# Mutating a nanobody against a Micrococcaceae glutaredoxin

The surface covered by the nanobody consisted of several β-strands, an adjoining loop and one side of a helix, with hydrophobic side chains scattered among polar ones. It belonged to a glutaredoxin from Micrococcaceae, and the sequence used may be one domain of the protein. Every structure and every effect on binding described here came from computation rather than experiment.

Target sequence: MALEVTVHTKDACGECVKTKNALNLRQVPHQTIHVADDQVEKIEQLRDIAEQMGVGATMPFVQVIDTTTGEAEQWFGHRPDKIVEHITTKRSRKQS

Starting nanobody: EVQLVESGGGLVQAGGSLRLSCVASGIIKSINVGAWYRQPPGNERDWVATIINILPAYADSVKGRFTVSRDNAKNTLYLQMNSLEPEDTATYYCWDQDNKIWGQGTLVTVSS

Structure prediction before any mutation:
């Protein structure tokens, strides 16, 4: 196992809860970073990242790093398709 | 086209420190997902560290000794290498994952 998963959350975020629940159901360890409403600099950084990615900065913001290859992925929002593609699929390679 | 340029490599004695820099210039606006890899003489290129925006991750062999960081204003990625060992001897390459661009490499030699 070599994935490091980080979930950035905010107050009153149903999509954040859905994402953490999906990860917990799959027994995926993850770090949570809470972004408080008064962390203006951090919020602006997240908006800049979303703009560079061509998407809205809708929380949660999820980052995944494969520590065996150094490959990284990131996305905004609750994305079960991304969880499967970038987390679940990599598990099958590790077990073979 | 302007590429990533590594600097800071050289000869250092075991236990020493070096700081590598990777400067992106020209058409590269920012490095959001940047990484360092190294290729020991006669071996394959191995992952060292990745920084995804401000979140770093490290290969087990360098945890606690190396620190990856970035300066967005300078479009520069750094690798601070402490407690160097002869096994760290390699050509170090910077990787911009967003644009899929490699730097040319900078040689680090750690003598015993």
């Amino acid at each position: 196992m070599a994935l490091e998963v980080t979930v950035h959350t905010k107050d009153a975020c149903g999509e954040c809860v859905k994402t953490k629940n999906a990860l917990n159901l799959r027994q995926v360890p993850h770090q949570t970073i809470h972004v408080a409403d008064d962390q203006v600099e951090k919020i602006e950084q997240l908006r800049d990242i979303a703009e560079q990615m061509g998407v809205g900065a809708t929380m949660p913001f999820v980052q995944v790093i494969d520590t065996t290859t150094g490959e990284a992925e990131q996305w905004f929002g609750h994305r079960p398709d991304k969880i499967v593609e970038h987390i679940t699929t990599k598990r099958s390679r590790k077990q073979s | 086209e302007v590429q990533l340029v590594e600097s800071g490599g050289g000869l250092v004695q075991a236990g020493g420190s070096l700081r590598l820099s990777c400067v992106a210039s020209g058409i590269i606006k920012s490095i959001n997902v940047g990484a360092w890899y190294r290729q020991p003489p006669g071996n394959e290129r191995d992952w060292v560290a990745t920084i995804i925006n401000i979140l770093p991750a490290y290969a087990d062999s360098v945890k606690g000794r190396f620190t990856v960081s970035r300066d967005n204003a300078k479009n520069t990625l750094y690798l601070q290498m402490n407690s160097l060992e002869p096994e760290d001897t390699a050509t170090y390459y910077c990787w911009d994952q967003d644009n899929k661009i490699w730097g040319q490499g900078t040689l680090v030699t750690v003598s015993s």

Residues are numbered sequentially along each chain, not by an antibody scheme. In the starting model, the binder's CDR2 lay across the target's strands, CDR1 reached target helix residue Q52, and CDR3 met the backbone of target A72. Binder framework residues Y37 and W47 rested against the loop around target T69, and binder K63 formed a salt bridge with target E4. Each mutant was made from the best design so far and compared with it.

## 1. Position 33

The mutation V to T at position 33, in CDR1, was predicted to bind better and was kept. The valine had grazed target A72 and Q74, and the threonine grazed only A72. Nearby, binder I52 gained packing on target E73, and binder L55 on target I65. Threonine has valine's shape with a hydroxyl replacing a methyl, but it made no hydrogen bond to the target, so the benefit may have come indirectly through CDR2.

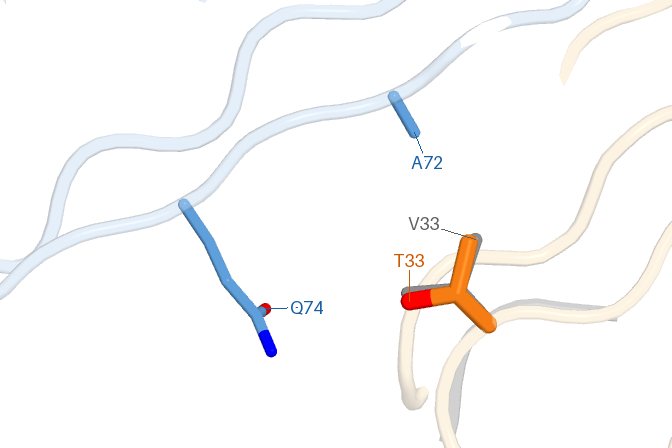
V to T at position 33 beside target A72 and Q74, with the old side chain gray, the new one orange and target residues blue. Each close-up shows one of several predicted models, with close polar atoms joined by dashes; only those that persist from model to model count as bonds in the text.

## 2. Positions 30, 32 and 57

Combining S to L at position 30, N to K at position 32 and A to N at position 57 gave a far poorer predicted binder. Previously, binder S30 had brushed target Q52, N32 had hydrogen-bonded to it, and A57 had packed on target I65. All three replacements were larger, which may have caused crowding, but the mutant could not be placed reliably and the cause remained unknown.

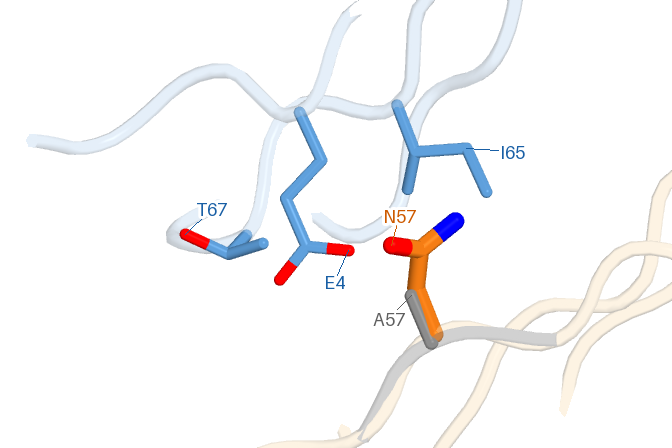
A to N at position 57 near target E4, I65 and T67, with the mutant laid onto the earlier pose.

## 3. Positions 30 and 52

With S to T at position 30 and I to H at position 52, the mutant came out far behind in the prediction. Its pose was too uncertain to interpret. Binder I52, in CDR2, had packed on target I65, A72, E73 and Q74 while its backbone hydrogen-bonded to target Q63. A polar ring may fit that patch badly, although a contribution from position 30 could not be excluded.

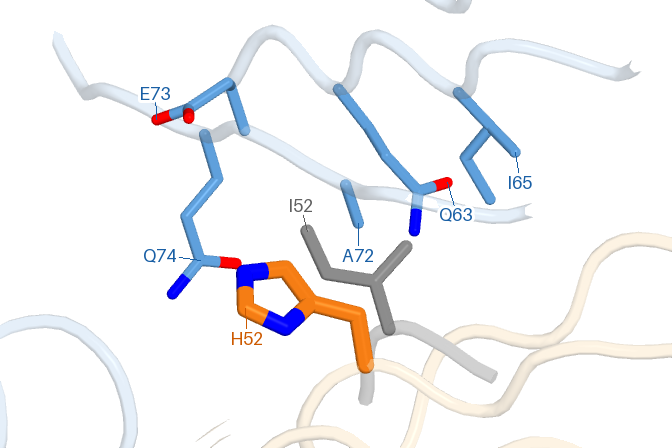
I to H at position 52 with target Q63, I65, A72, E73 and Q74.

## 4. Positions 32, 52 and 55

A mutant carrying N to H at position 32, I to V at position 52 and L to F at position 55 was predicted to bind worse. Binder H32 lost the hydrogen bond to target Q52, and V52 packed only on target Q63 and Q74. The phenylalanine left target I65 for H8, K42, L46, I49 and F61, and its backbone took over the bond to target Q63. This rearrangement of CDR2 apparently cost more than the new aromatic packing returned.

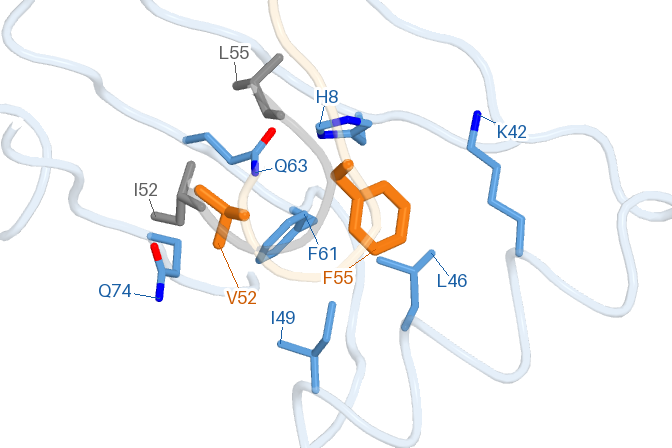
I to V at position 52 and L to F at position 55 with target H8, L46, I49, F61, Q63 and Q74.

## 5. Position 53

Changing N to D at position 53 left predicted binding about the same, and the mutation was not kept. Both side chains packed on target I49 and hydrogen-bonded to target Q74. A glutamine amide can donate to either partner, which probably explains why the added charge mattered little.

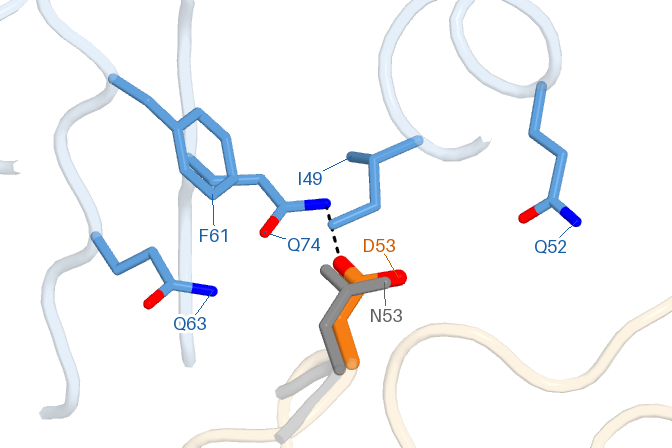
N to D at position 53 near target I49, Q63 and Q74.

## 6. Positions 50, 52 and 53

Together, T to V at position 50, I to L at position 52 and N to S at position 53 came out level in the prediction and were not adopted. Binder V50 still packed on target I65 but lacked the hydroxyl to bond to the backbone of target G70. The leucine covered much the same patch as isoleucine, and the serine still bonded to target Q74. These conservative replacements seemed tolerable as a set.

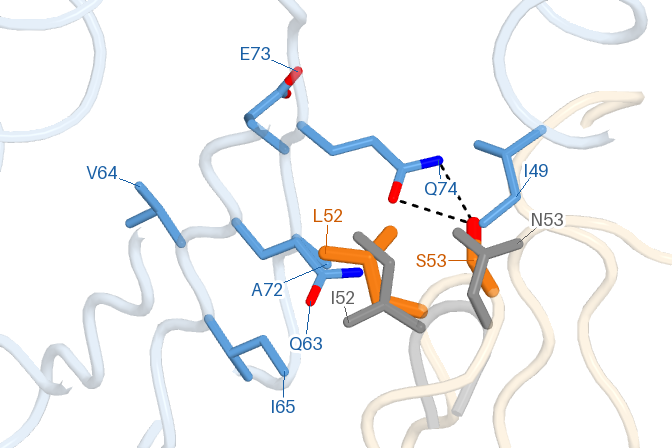
I to L at position 52 and N to S at position 53 with target I49, Q63, I65, A72 and Q74.

## 7. Position 97

The mutation Q to F at position 97, in CDR3, produced a poorer predicted binder. The glutamine's hydrogen bond to the backbone of target A72 gave way to packing on target G70 and E71. Binder W47 gained contact with target I65 while binder L55 lost it. An exposed strand backbone probably suits a hydrogen-bonding partner better than a nonpolar ring.

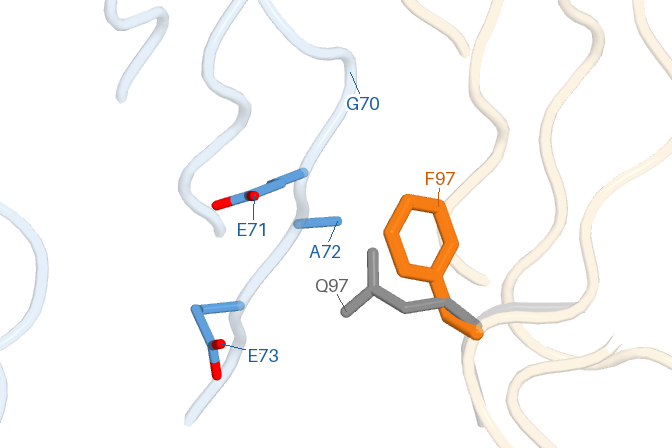
Q to F at position 97 beside target G70, E71, A72 and E73.

## 8. Positions 32, 53 and 55

The combination of N to H at position 32, N to D at position 53 and L to K at position 55 came out far ahead in the prediction and became the best design so far. The lysine retained leucine's packing on target Q63 and I65, extended it to E4 and T6, and hydrogen-bonded to T6. Its long carbon chain and charged tip plausibly suited a hydrophobic patch with a polar, acidic rim.

Binder H32 packed on target Q52 instead of bonding to it, D53 preserved the asparagine's contacts, and I54 gained packing on target Q45. The aspartate had been neutral alone, which pointed toward the lysine or histidine, but neither was isolated.

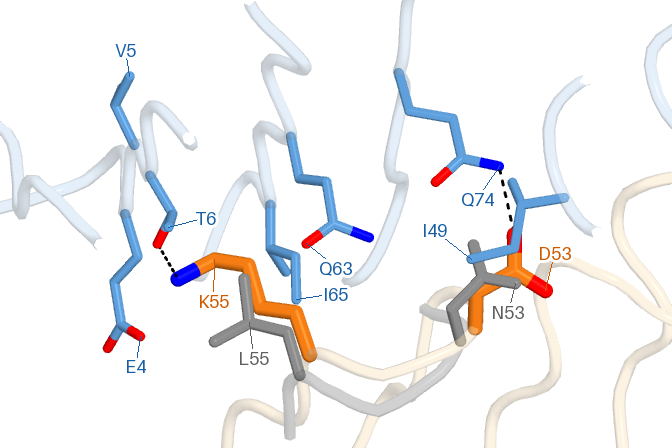
L to K at position 55 and N to D at position 53 with target E4, T6, I49, Q63, I65 and Q74.

## 9. Positions 52 and 100

Pairing I to V at position 52 with K to N at position 100 made no appreciable difference to predicted binding, and neither was kept. The shorter valine lost target E73 but held the remaining packing and the backbone bond to target Q63. Binder W95 and Q97 gained packing on target E71, perhaps compensating. Neither residue at position 100 touched the target consistently.

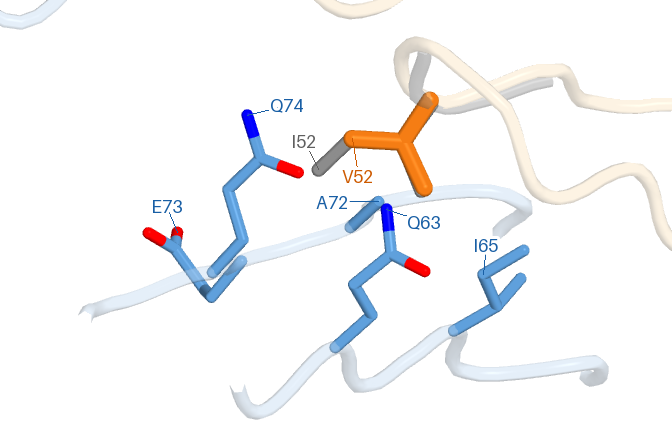
I to V at position 52 with target Q63, I65, A72, E73 and Q74.

## 10. Positions 53 and 55

Introducing D to V at position 53 and K to Y at position 55 was predicted to make binding far worse. The valine still packed on target I49 but could not hydrogen-bond to target Q74. The tyrosine abandoned the lysine's site, bonding to target Q31 and packing on target I33, while binder I52 lost its backbone bond to target Q63. As in mutant 4, a ring at position 55 accompanied the loss of that bond, suggesting a poor fit.

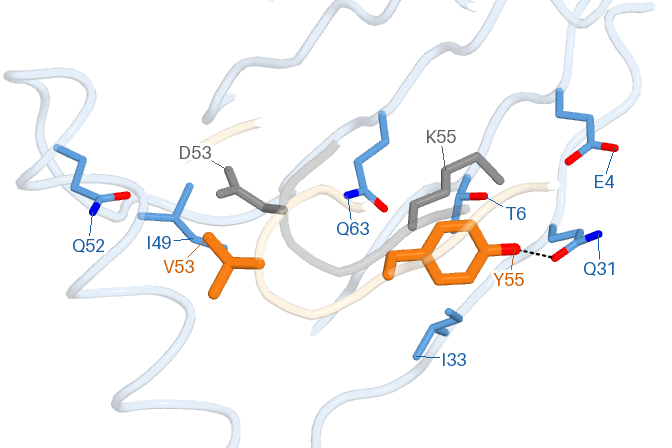
K to Y at position 55 and D to V at position 53 with target E4, T6, Q31, I33 and I49.

## 11. Positions 33, 52 and 54

The mutations T to V at position 33, I to V at position 52 and I to V at position 54 yielded a far poorer predicted binder. Binder V52 lost target A72, E73 and Q74, and V54 only brushed target Q45. Binder K55 turned toward target Q31, giving up its bond to T6. Shortening both isoleucines may have loosened CDR2, although this mutant also undid the favorable mutation at position 33.

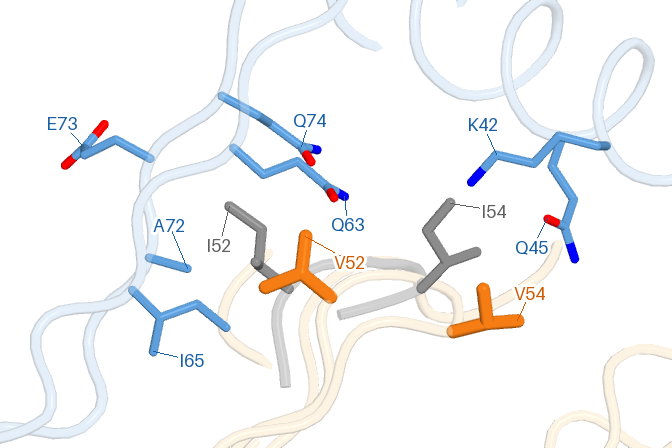
I to V at positions 52 and 54 with target Q45, Q63, I65, A72, E73 and Q74.

## 12. Position 52

On its own, I to Q at position 52 fell far behind in the prediction. The glutamine added hydrogen bonds to the backbone of target V64 and E73 but no longer packed on target I65 or Q74. Binder I54 lost target Q45, and binder K55 lost target E4 and its bond to T6. Aliphatic packing here evidently mattered more than extra polar bonds, perhaps because it also positioned the neighboring residues.

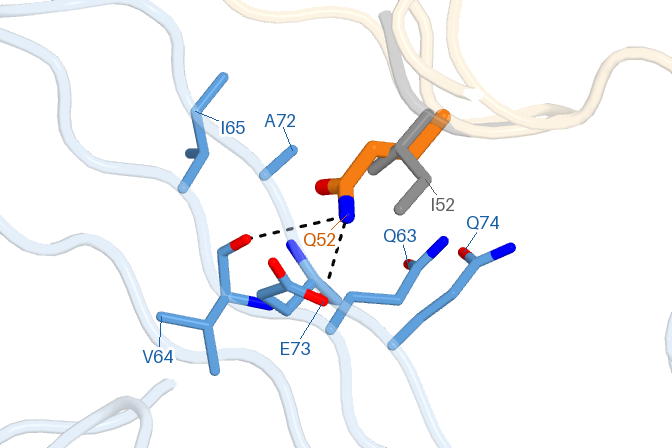
I to Q at position 52 with target Q63, V64, I65, A72, E73 and Q74.

## 13. Positions 52, 57 and 97

A mutant with I to K at position 52, A to V at position 57 and Q to V at position 97 was predicted to bind far worse. The pose shifted, and the lysine left target A72, E73 and Q74 to form a salt bridge with E4 and a hydrogen bond to T6. Binder V57 moved from target I65 to T67, and V97 merely packed on target A72. Binder T50 also lost its bond to target G70. The salt bridge apparently could not offset these disruptions.

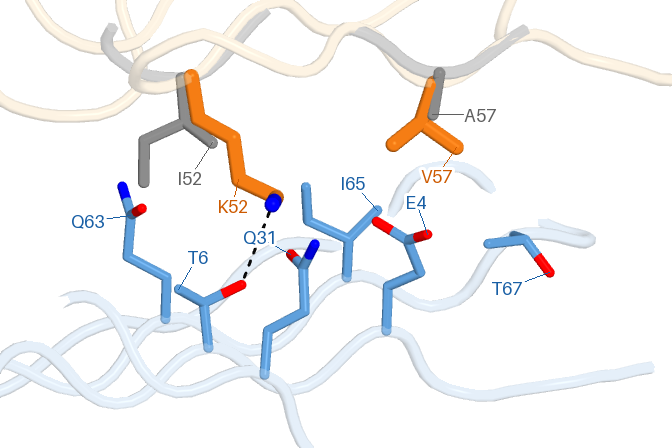
I to K at position 52 and A to V at position 57 near target E4, T6, I65 and T67, with the old binder laid onto the new pose.

## 14. Positions 54, 55 and 97

Making I to S at position 54, K to Q at position 55 and Q to G at position 97 gave a far poorer predicted binder. No dependable pose emerged. The mutations removed the hydrophobic side chain against target Q45, the positive charge near target E4 and the amide facing target A72, and their effects could not be separated.

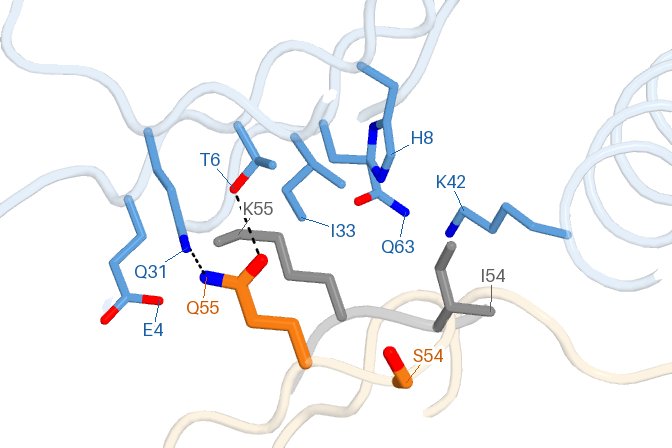
K to Q at position 55 and I to S at position 54 with target E4, T6, H8, K42 and Q63.

## 15. Positions 30 and 52

With S to G at position 30 and I to V at position 52, the design came out behind in the prediction. The glycine lost serine's light touch on target Q52, and the valine lost packing on target Q63 and E73. Binder K55 stopped packing on target E4, T6 and Q63 and bonded to Q31. Since valine had been tolerated in mutant 9, added CDR1 flexibility from glycine may have contributed.

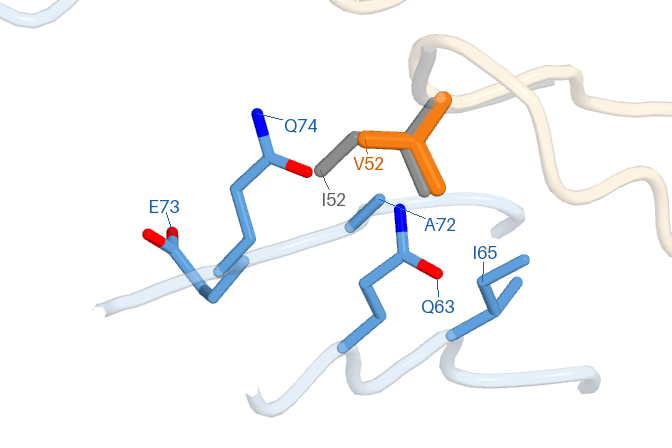
I to V at position 52 beside target Q63, I65, A72, E73 and Q74.

## 16. Positions 30 and 56

The pair S to P at position 30 and P to T at position 56 made a better predicted binder, and both were carried forward. Before and after, position 30 only grazed target Q52, and position 56 only grazed target E4 and I65. Binder I54, however, gained packing on target H8 and F61. Proline restricts the backbone, so adding one to CDR1 and removing one from CDR2 may have let the loops settle more closely.

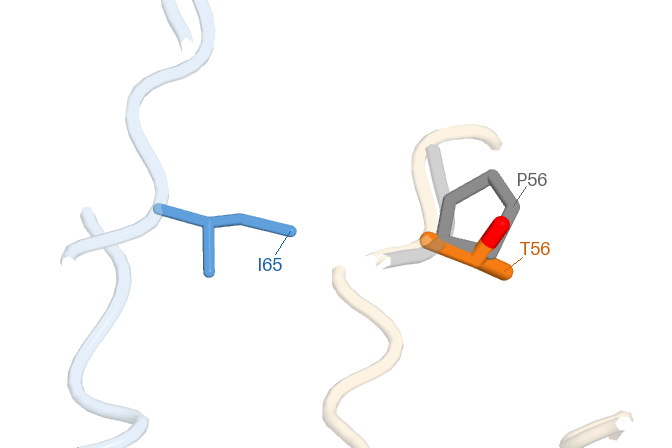
P to T at position 56 beside target I65.

## 17. Positions 32, 52 and 55

Combining H to D at position 32, I to L at position 52 and K to L at position 55 was predicted to weaken binding greatly. The histidine had packed on target Q52 and M53, whereas the shorter, charged aspartate made no lasting contact. Binder L52 lost target I65, and L55 lost target E4 and T6. The result was consistent with the histidine and lysine having contributed in mutant 8.

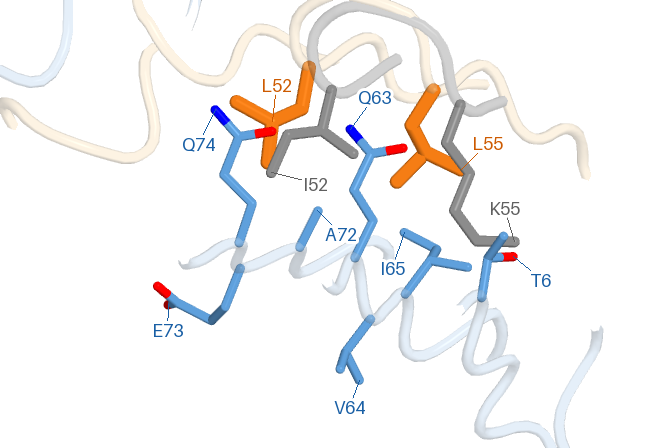
I to L at position 52 and K to L at position 55 with target T6, Q63, I65, A72 and Q74.

## 18. Positions 50 and 97

A mutant bearing T to L at position 50 and Q to D at position 97 came out far behind in the prediction. The leucine added packing on target A72 but lost the bond to the backbone of target G70. The aspartate lost glutamine's bond to target A72, perhaps being too short or repelled by nearby target glutamates. Binder I54 also withdrew from target H8 and I49, and binder K55 from target E4.

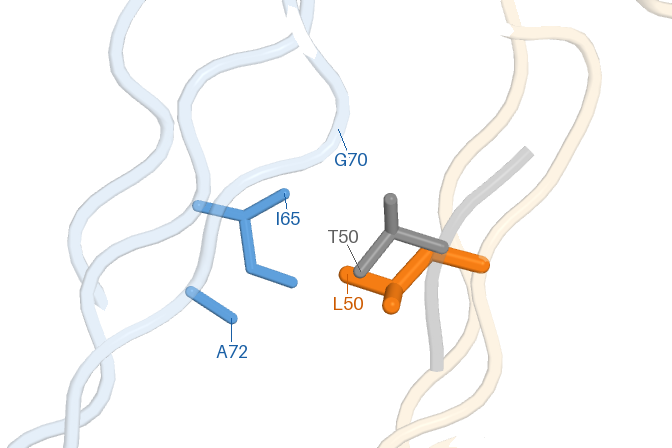
T to L at position 50 with target I65, G70 and A72.

## 19. Positions 50 and 52

The mutations T to H at position 50 and I to L at position 52 resulted in a far poorer predicted binder. The histidine kept the bond to target G70, but the leucine lost target I65 and E73. Binder Y37 switched from the backbone of target T69 to that of T67 and G70, and binder W47 lost T69. Leucine at position 52 had been tolerated beside V50 in mutant 6, so bulk at position 50 was a plausible cause.

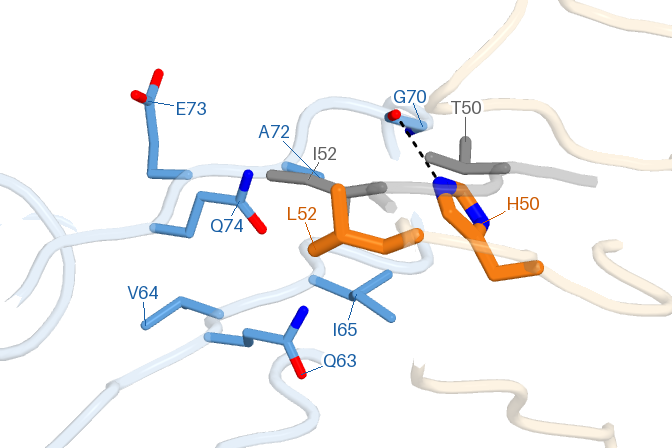
I to L at position 52 and T to H at position 50 with target Q63, I65, G70, A72 and Q74.

## The final design and the target's preferences

Mutant 16 was the best design overall, with a confidently modelled interface and far better predicted binding than the start. It carried P30, H32, T33, D53, K55 and T56.

Final sequence: EVQLVESGGGLVQAGGSLRLSCVASGIIKPIHTGAWYRQPPGNERDWVATIIDIKTAYADSVKGRFTVSRDNAKNTLYLQMNSLEPEDTATYYCWDQDNKIWGQGTLVTVSS

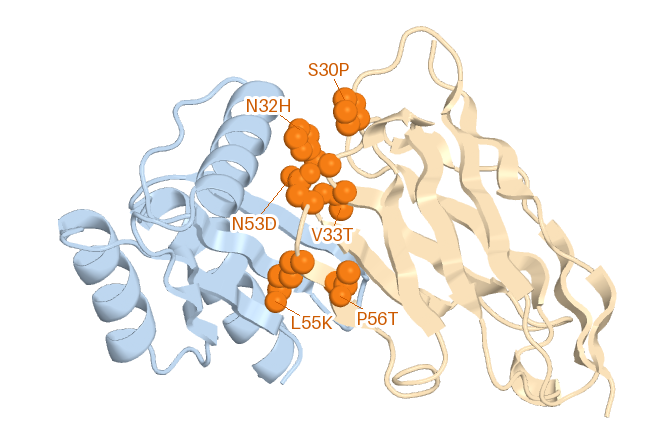
The whole final complex, with the target pale blue, the binder pale orange and side chains that differ from the start as orange spheres.

The predictions favored an interface built around CDR2. Binder position 52 needed an aliphatic side chain over target I65 and A72 to Q74, with its backbone bonded to target Q63. Isoleucine served best, while valine and leucine were tolerated only in some combinations. The preferred neighbors were a small hydrogen-bonding residue at 53 facing target Q74, isoleucine at 54 against target H8, Q45, I49 and F61, and lysine at 55 reaching target E4 and T6.

Around this core, the predictions favored a compact residue at 50, alanine at 57, histidine at 32 against the target helix and glutamine at 97 bonded to the backbone of target A72. Framework residues Y37 and W47 held the target loop, and the lightly contacting P30, T33 and T56 seemed to help indirectly.

The predictions argued against polar or charged residues at 52 and against replacing Q97. On the evidence of combined mutations, they also disfavored aromatic rings at 55, larger residues at 50 or 57, smaller ones at 54 and charged ones at 32.